Nanobody variants against mouse killer cell lectin-like receptor 8

The target is the C-type lectin domain of killer cell lectin-like receptor 8 from Mus musculus. The site considered here combines strands near the start of the domain with a helix and a few loop residues.

Target sequence: GVKYWFCYGTKCYYFIMNKTTWSGCKANCQHYSVPIVKIEDEDELKFLQRHVILESYWIGLSYDKKKKEWAWIHNGQSKLDMKIKKMNFTSRGCVFLSKARIEDTDCNTPYYCICGKKL

Starting nanobody (VHH), 119 residues: QVQLQESGGGLVQPGGSLRLSCAASGFTIGSDQMSWVRQAPGEGREWVSTIMPGGNVKYYADSVKGRFTIARDNVKNTLYLLMDSLKSDDTAVYYCARYVSEKILQIYWGQGTQVTVSS

Predicted structure:
């Protein structure tokens, strides 16, 4: 499948255009040493939503069953955390991004991957 | 051999204008993402602007939005940064960068050109 990358601001993104599970995306991103993307703020979210085609993409947010909360890859905070709390996600699964929204669903759903790394 | 040579920097008063050029050799400009990045004394590098392949999609840091314009001349193989309404905070060395589309995280940098905004 098609793979491409670009940078915005201080961060670079790698897009893997082969649909797979959330854990498949995490593994594929790690293979290229560009972790599955953690979105830090609203401006980054809007940028990514404008870039993507009308499809769904796994991002680095999933439900941590031990902590009973949604957690970003590497367990850091994000300026999106307040927005995420207001969304009231209920699947206890994984989060994807599309042009219109971010939303939770079953982690085994096949979606594309967004990997991201700060320079 | 890939080379990027910036020029057009200088000393300018606040409110003034400058045009930076980045002459590219060893590759055809327009096929890759290109950016301007600046570095003030004692600071890390700060992303300024990006032009995507094809030239119709351009991005700007909030600090320069409405004042700077990124442009490309495919015939002259040259990237430009048109800077208007310059402020003292714009003082920095400005670098152009080429992001190689087919090699993740392969970035070529120019040598930089100094812009100094001082009364």
């Amino acid at each position: 499948g098609v793979k491409y990358w670009f940078c915005y601001g201080t961060k670079c993104y790698y897009f893997i255009m082969n649909k797979t599970t959330w854990s498949g995306c995490k593994a594929n991103c790690q293979h290229y040493s560009v972790p599955i993307v953690k979105i830090e703020d609203e401006d980054e979210l809007k940028f990514l939503q404008r870039h993507v085609i009308l499809e769904s993409y796994w991002i680095g947010l999933s439900y941590d069953k031990k902590k009973k909360e949604w957690a970003w890859i590497h367990n850091g905070q994000s300026k999106l955390d307040m927005k995420i709390k207001k969304m009231n996600f209920t699947s206890r699964g994984c989060v994807f991004l599309s042009k219109a929204r971010i939303e939770d669903t079953d982690c085994n759903t096949p979606y594309y991957c967004i990997c991201g790394k700060k320079l | 051999q890939v080379q990027l040579q910036e020029s057009g920097g200088g000393l300018v008063q606040p409110g003034g204008s400058l045009r930076l050029s980045c002459a590219a050799s060893g590759f055809t400009i327009g096929s890759d993402q290109m950016s301007w990045v600046r570095q003030a004394p004692g600071e890390g590098r700060e992303w300024v602007s990006t032009i995507m392949p094809g030239g119709n999609v351009k991005y700007y840091a909030d600090s320069v939005k409405g004042r700077f314009t990124i442009a490309r001349d495919n015939v002259k193989n040259t990237l430009y940064l048109l800077m208007d309404s310059l402020k003292s905070d714009d003082t920095a060395v400005y670098y152009c960068a080429r992001y190689v589309s087919e090699k993740i995280l392969q970035i070529y940098w120019g040598q930089g050109t100094q812009v100094t905004v001082s009364s």

Every structure and every effect on binding described here is computed, not measured. Residues are numbered sequentially along each chain, with no antibody scheme. Each variant is made from the reference, the best design up to that point, and compared with it. The first reference is the starting nanobody, which cannot be placed reliably on the target.

What does I107->Y do in the binder's CDR3? With the starting placement uncertain, the isoleucine has no known partners. Predicted affinity is lower, and the mutation is dropped. The variant has no dependable placement either, so contacts cannot explain the result.

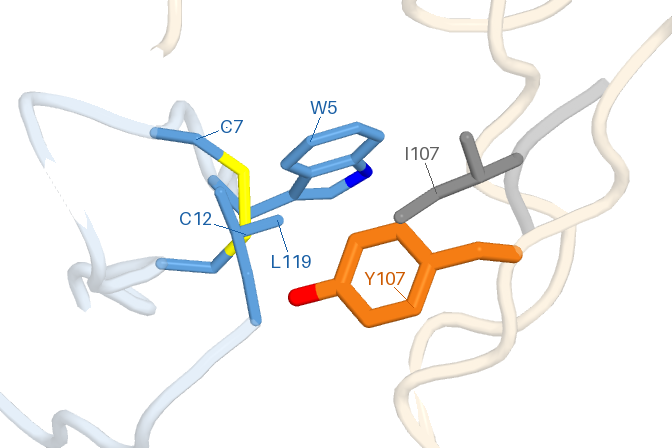
I107->Y is shown with the old side chain in gray, the new one in orange, and target W5, C7, C12 and L119 in blue. Each close-up shows one of several predicted models, with close polar atoms joined by dashes; the text follows the consensus of the predictions, so the two can differ.

How does Y59->M in CDR2 fare? What the tyrosine touches is likewise unknown at this stage. The variant has lower predicted affinity, so the start remains the reference. Methionine gives up an aromatic ring and a hydroxyl, but the binding mode is still too uncertain to say whether either matters.

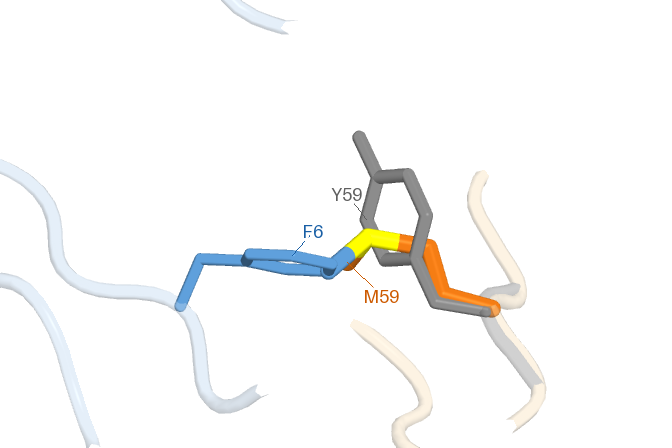
Y59->M appears beside target F6, with the old binder laid onto the new pose.

What follows from Y99->D in CDR3? This tyrosine also has no contacts that can be trusted yet. Predicted affinity again comes out lower, and Y99 stays. The complex remains unresolved, so a penalty for trading a large ring for a small charged group is only a guess.

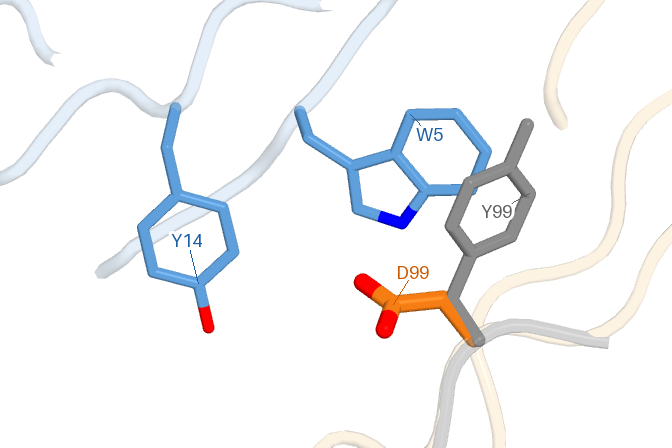
Y99->D is drawn with target W5 and Y14, with the old binder laid onto the new pose.

What happens with M52->Y in CDR2? The methionine has no assignable partners. Predicted affinity is higher, and this variant becomes the reference. The nanobody now takes a definite position, in which its Y52 lies against target F6 and hydrogen bonds to the backbone of target C7. A ring with a polar tip may help anchor the binder at this strand.

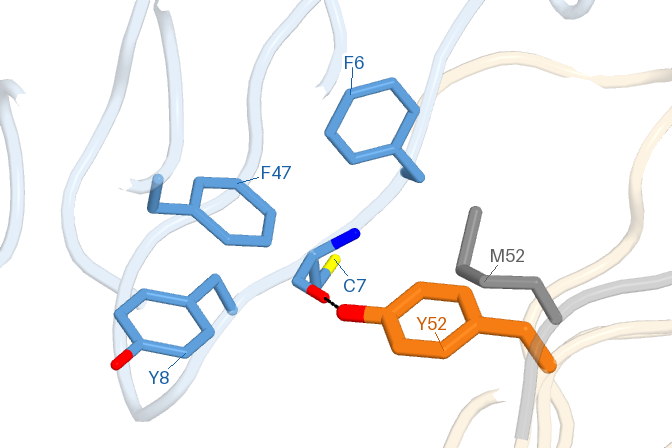
M52->Y is shown among target F6, C7, Y8 and F47.

How does the new reference respond to Q33->V in CDR1? The glutamine rests against target C7 and hydrogen bonds to its backbone. Predicted affinity is far lower, and Q33 is kept. The variant loses its definite position. Valine is shorter and has no polar side-chain group, so the missing hydrogen bond is a likely cause.

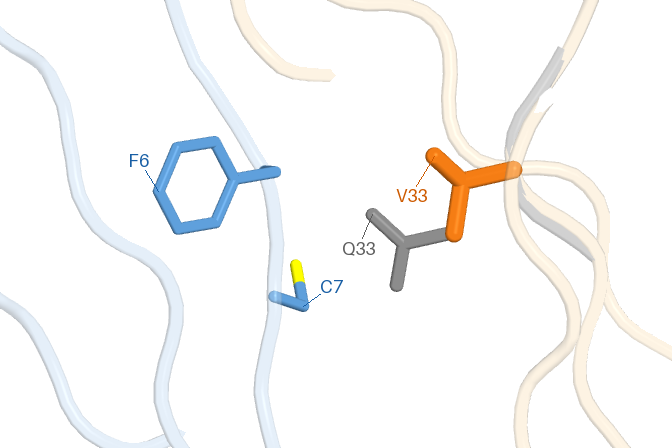
Q33->V is seen with target F6 and C7, with the variant laid onto the reference pose.

What is the effect of L105->G in CDR3? The leucine sits against target C12 and V34. The variant has higher predicted affinity and takes over as the reference. G105 only grazes target W5 and Y14, but contacts shift elsewhere. Binder I104 gains target V2 and Y4, and binder Y52 gains target F47, while hydrogen bonds from binder Y59 to target H51 and from the binder's S101 backbone to target W5 disappear. Less bulk and a freer backbone may let the loop seat I104 more snugly.

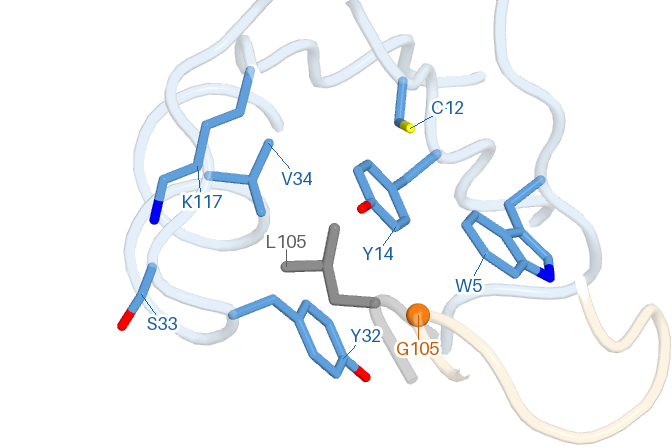
L105->G is shown with nearby target residues, including W5, C12, Y14 and V34.

What about the neighboring mutation I104->T? The isoleucine nestles among target V2, Y4, W5 and Y14. Predicted affinity is much lower, so the reference stands. No reliable placement remains. Threonine keeps the branched shape but is smaller and polar, which probably suits this largely hydrophobic patch poorly.

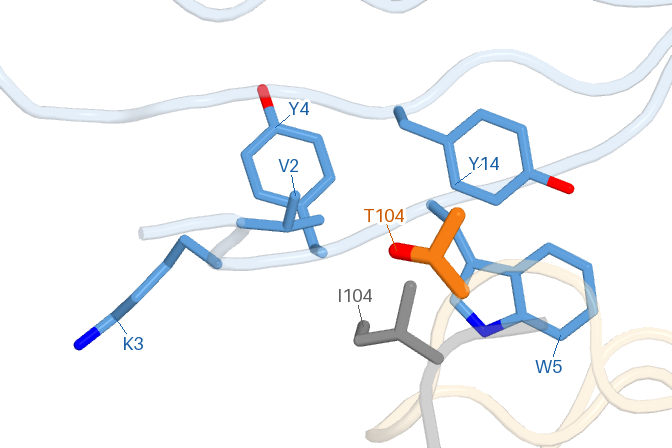
I104->T is drawn with target V2, K3, Y4, W5 and Y14, with the variant laid onto the reference pose.

How does G105->L + Q106->G turn out? In the reference, both CDR3 residues brush target W5, and G105 also brushes target Y14. The pair gives far lower predicted affinity and is discarded. The binding mode becomes uncertain. An earlier reference held a definite position with L105 and differs from this variant only at 106, which implicates the new glycine in that loss. It may loosen the loop at an unsuitable point.

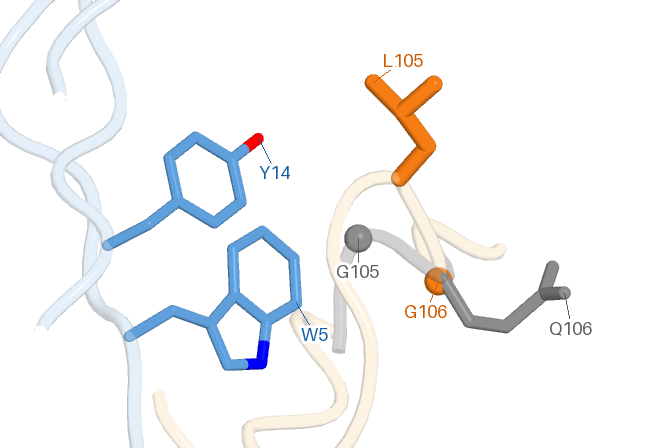
G105->L + Q106->G appears beside target W5 and Y14, with the variant laid onto the reference pose.

What comes of S101->L + I104->V in CDR3? The serine makes only light contact with target W5, while the isoleucine meets target V2, Y4, W5 and Y14. Predicted affinity is lower, and neither mutation is carried forward. The L101 backbone hydrogen bonds to target W5, and V104 keeps the isoleucine's partners except Y4. Valine's shorter reach may outweigh the added bond, though the two mutations are not tested separately.

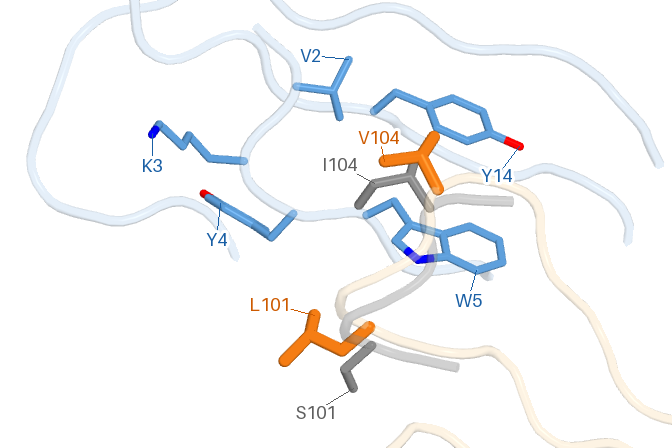
S101->L + I104->V is shown with target V2, K3, Y4, W5 and Y14.

Where does V100->I leave the design? This CDR3 valine hydrogen bonds to target W5 through its backbone. Predicted affinity is essentially unchanged, and the reference keeps valine. Isoleucine makes the same bond. Because the contact uses the binder's main chain, an extra side-chain carbon plausibly adds little.

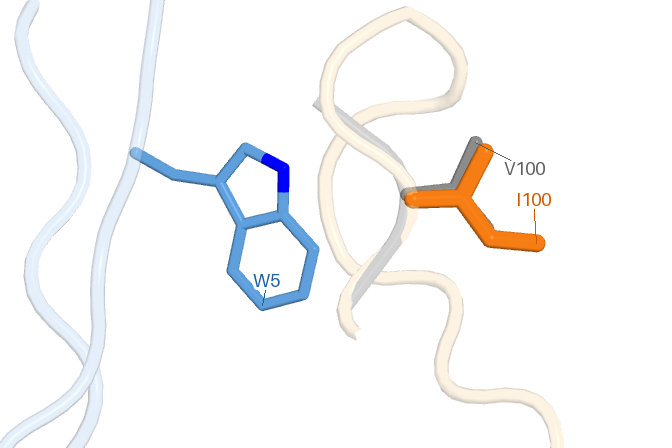
V100->I is drawn next to target W5.

What does Y59->L + I104->V do? Binder Y59 lies against target Y8, F47 and H51 and hydrogen bonds to target R50, while binder I104 covers target V2, Y4, W5 and Y14. Predicted affinity is far lower, and both mutations are rejected. The variant cannot be placed with confidence. Since the other variant carrying V104 holds its position, losing the ring and hydroxyl of Y59 is the likelier cause, but this pair does not isolate it.

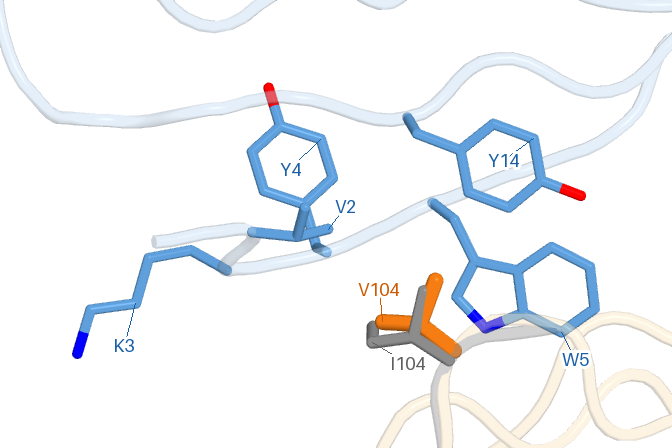
The I104->V mutation is shown with target V2, K3, Y4, W5 and Y14.

How does D32->S in CDR1 compare? The aspartate makes no consistent contact with the target. The variant's predicted affinity is lower, so D32 stays. Serine makes no lasting contact either, leaving the result unexplained by the interface. An effect on the loop that carries binder Q33 is one possibility.

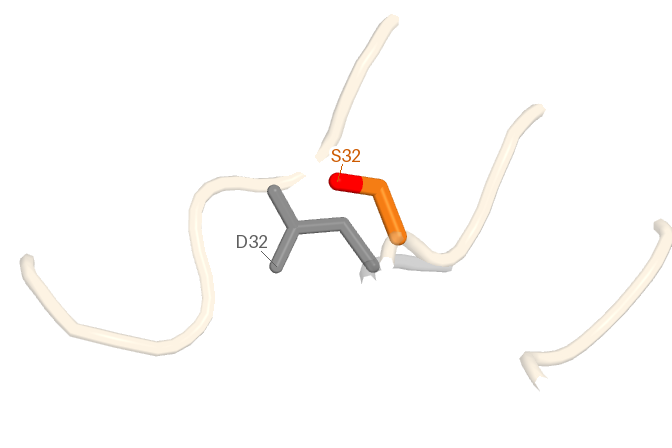
D32->S is shown with no target residue close enough to be drawn.

What results from Y99->A + V100->T in CDR3? The tyrosine leans on target W5 and C7, and the valine's backbone hydrogen bonds to target W5. Much lower predicted affinity leaves the reference in place. The variant has no trustworthy binding mode. Removing the ring probably costs useful packing, although the polar threonine may share the blame.

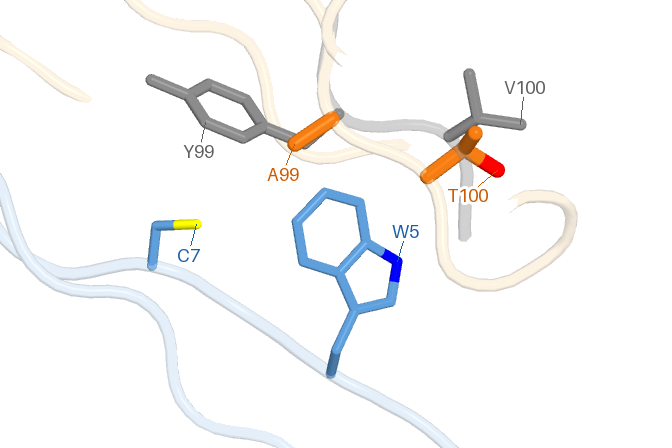
Y99->A + V100->T appears with target W5 and C7, with the variant laid onto the reference pose.

What happens with V57->Y in CDR2? The valine only just reaches target H51. Predicted affinity is higher, making this variant the reference. Y57 lies against R50 and H51 on the target's helix, and binder Y59 regains its hydrogen bond to H51. The larger, flat side chain seems to cover a surface that valine is too short to use.

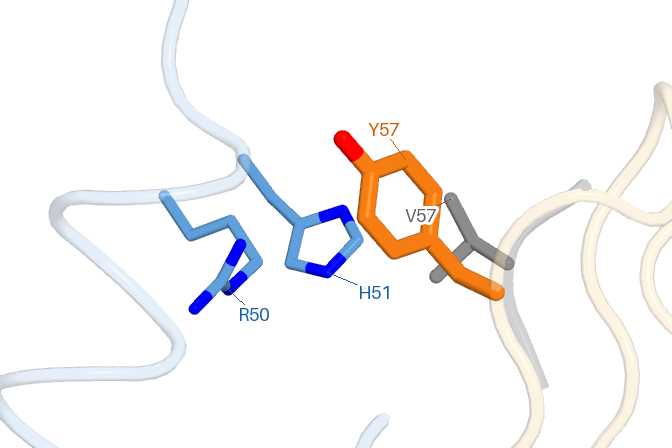
V57->Y is drawn beside target R50 and H51.

How does Y52->M + V100->P fare? Binder Y52 touches target F47 and hydrogen bonds to the backbone of target C7, while the binder's V100 backbone bonds to target W5. Together the mutations give higher predicted affinity, and both enter the reference. M52 gives up the hydrogen bond but contacts target F6, F47 and H51. P100 keeps the bond to W5, and binder I104 now also reaches target K3. Proline may stiffen CDR3 in a useful shape, and flexible methionine may fit well between the rings. Neither can be credited alone. Tyrosine beats methionine in the starting design, so either that preference depends on the surroundings or proline more than covers the cost.

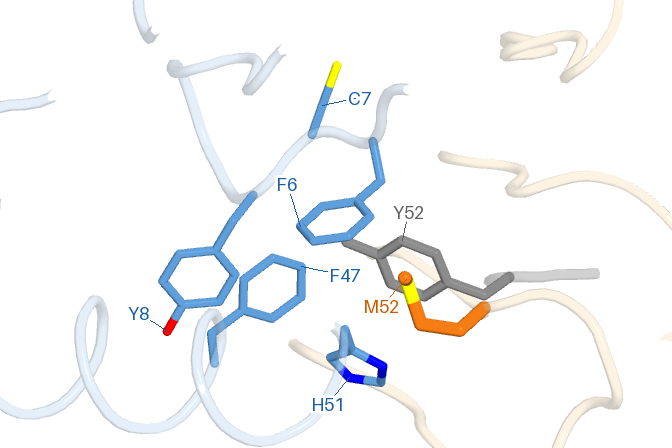
The Y52->M mutation is shown among target F6, C7, Y8, F47 and H51.

What is the effect of Y57->R? The tyrosine rests on target R50 and H51. Predicted affinity is lower, and Y57 is retained. Arginine touches the same residues but brings its positive charge close to that of target R50, so repulsion is a likely reason.

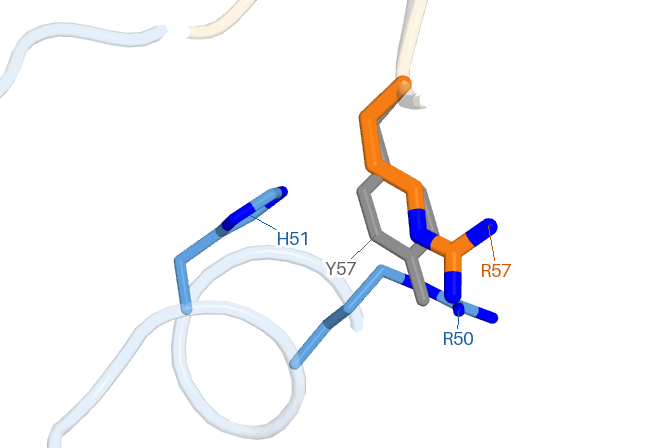
Y57->R is seen next to target R50 and H51.

What comes of M52->S + I104->W? The methionine contacts target F6, F47 and H51, and the isoleucine contacts target V2, K3, Y4, W5 and Y14. Predicted affinity is far lower, and the reference holds. The variant no longer settles reliably on the target. Serine may be too small and polar for the aromatic cluster, and tryptophan too bulky for its patch, but their effects cannot be separated.

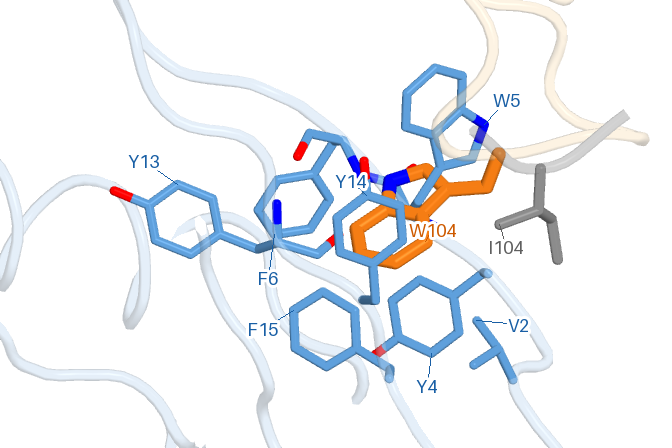
The I104->W mutation is drawn with target residues including V2, Y4, W5 and Y14, with the variant laid onto the reference pose.

The best design overall is the starting nanobody with V57->Y + V100->P + L105->G, position 52 having returned to methionine. Its predicted affinity is far higher than that of the start, and its interface is modelled with confidence.

Final sequence: QVQLQESGGGLVQPGGSLRLSCAASGFTIGSDQMSWVRQAPGEGREWVSTIMPGGNYKYYADSVKGRFTIARDNVKNTLYLLMDSLKSDDTAVYYCARYPSEKIGQIYWGQGTQVTVSS

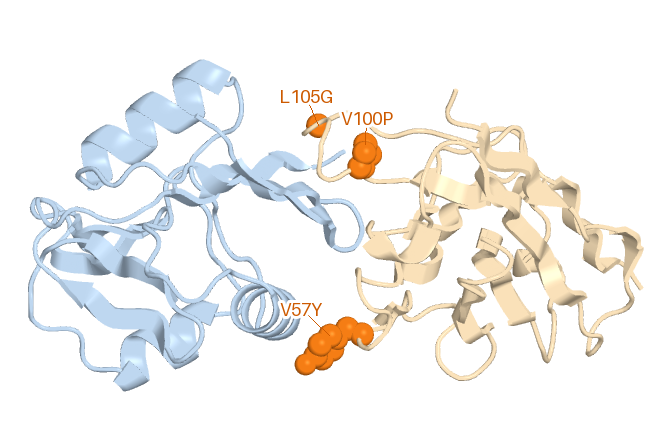
The final complex is shown with the target in pale blue, the binder in pale orange, and the side chains that differ from the start as orange spheres.

The predictions favor a binder that covers this target's aromatic and hydrophobic surfaces and adds a few well-placed hydrogen bonds. Along the strands, they favor glutamine at binder position 33 to bond to the backbone of target C7, and tyrosine at 99 against target W5 and C7. Binder position 100 bonds to W5 through its backbone, with valine and isoleucine about equal and proline in the best design. Isoleucine at binder position 104 suits the patch formed by target V2, K3, Y4, W5 and Y14, with glycine beside it at 105. Binder I107 adds contact with target W5 and L119, and the binder's framework residue W47, which is never varied, meets target G9.

Toward the helix, the predictions favor tyrosines at binder positions 57 and 59. The first lies on target R50 and H51, and the second hydrogen bonds to both while touching target Y8 and F47. Binder position 52 calls for a sizeable side chain that can pack against aromatic rings, methionine or tyrosine depending on the rest of the design. The predictions disfavor a positive charge at binder position 57, a small polar residue at 104, glycine at 106, tyrosine at 107, serine in place of D32, and loss of the Q33 amide or of the rings at 59 and 99.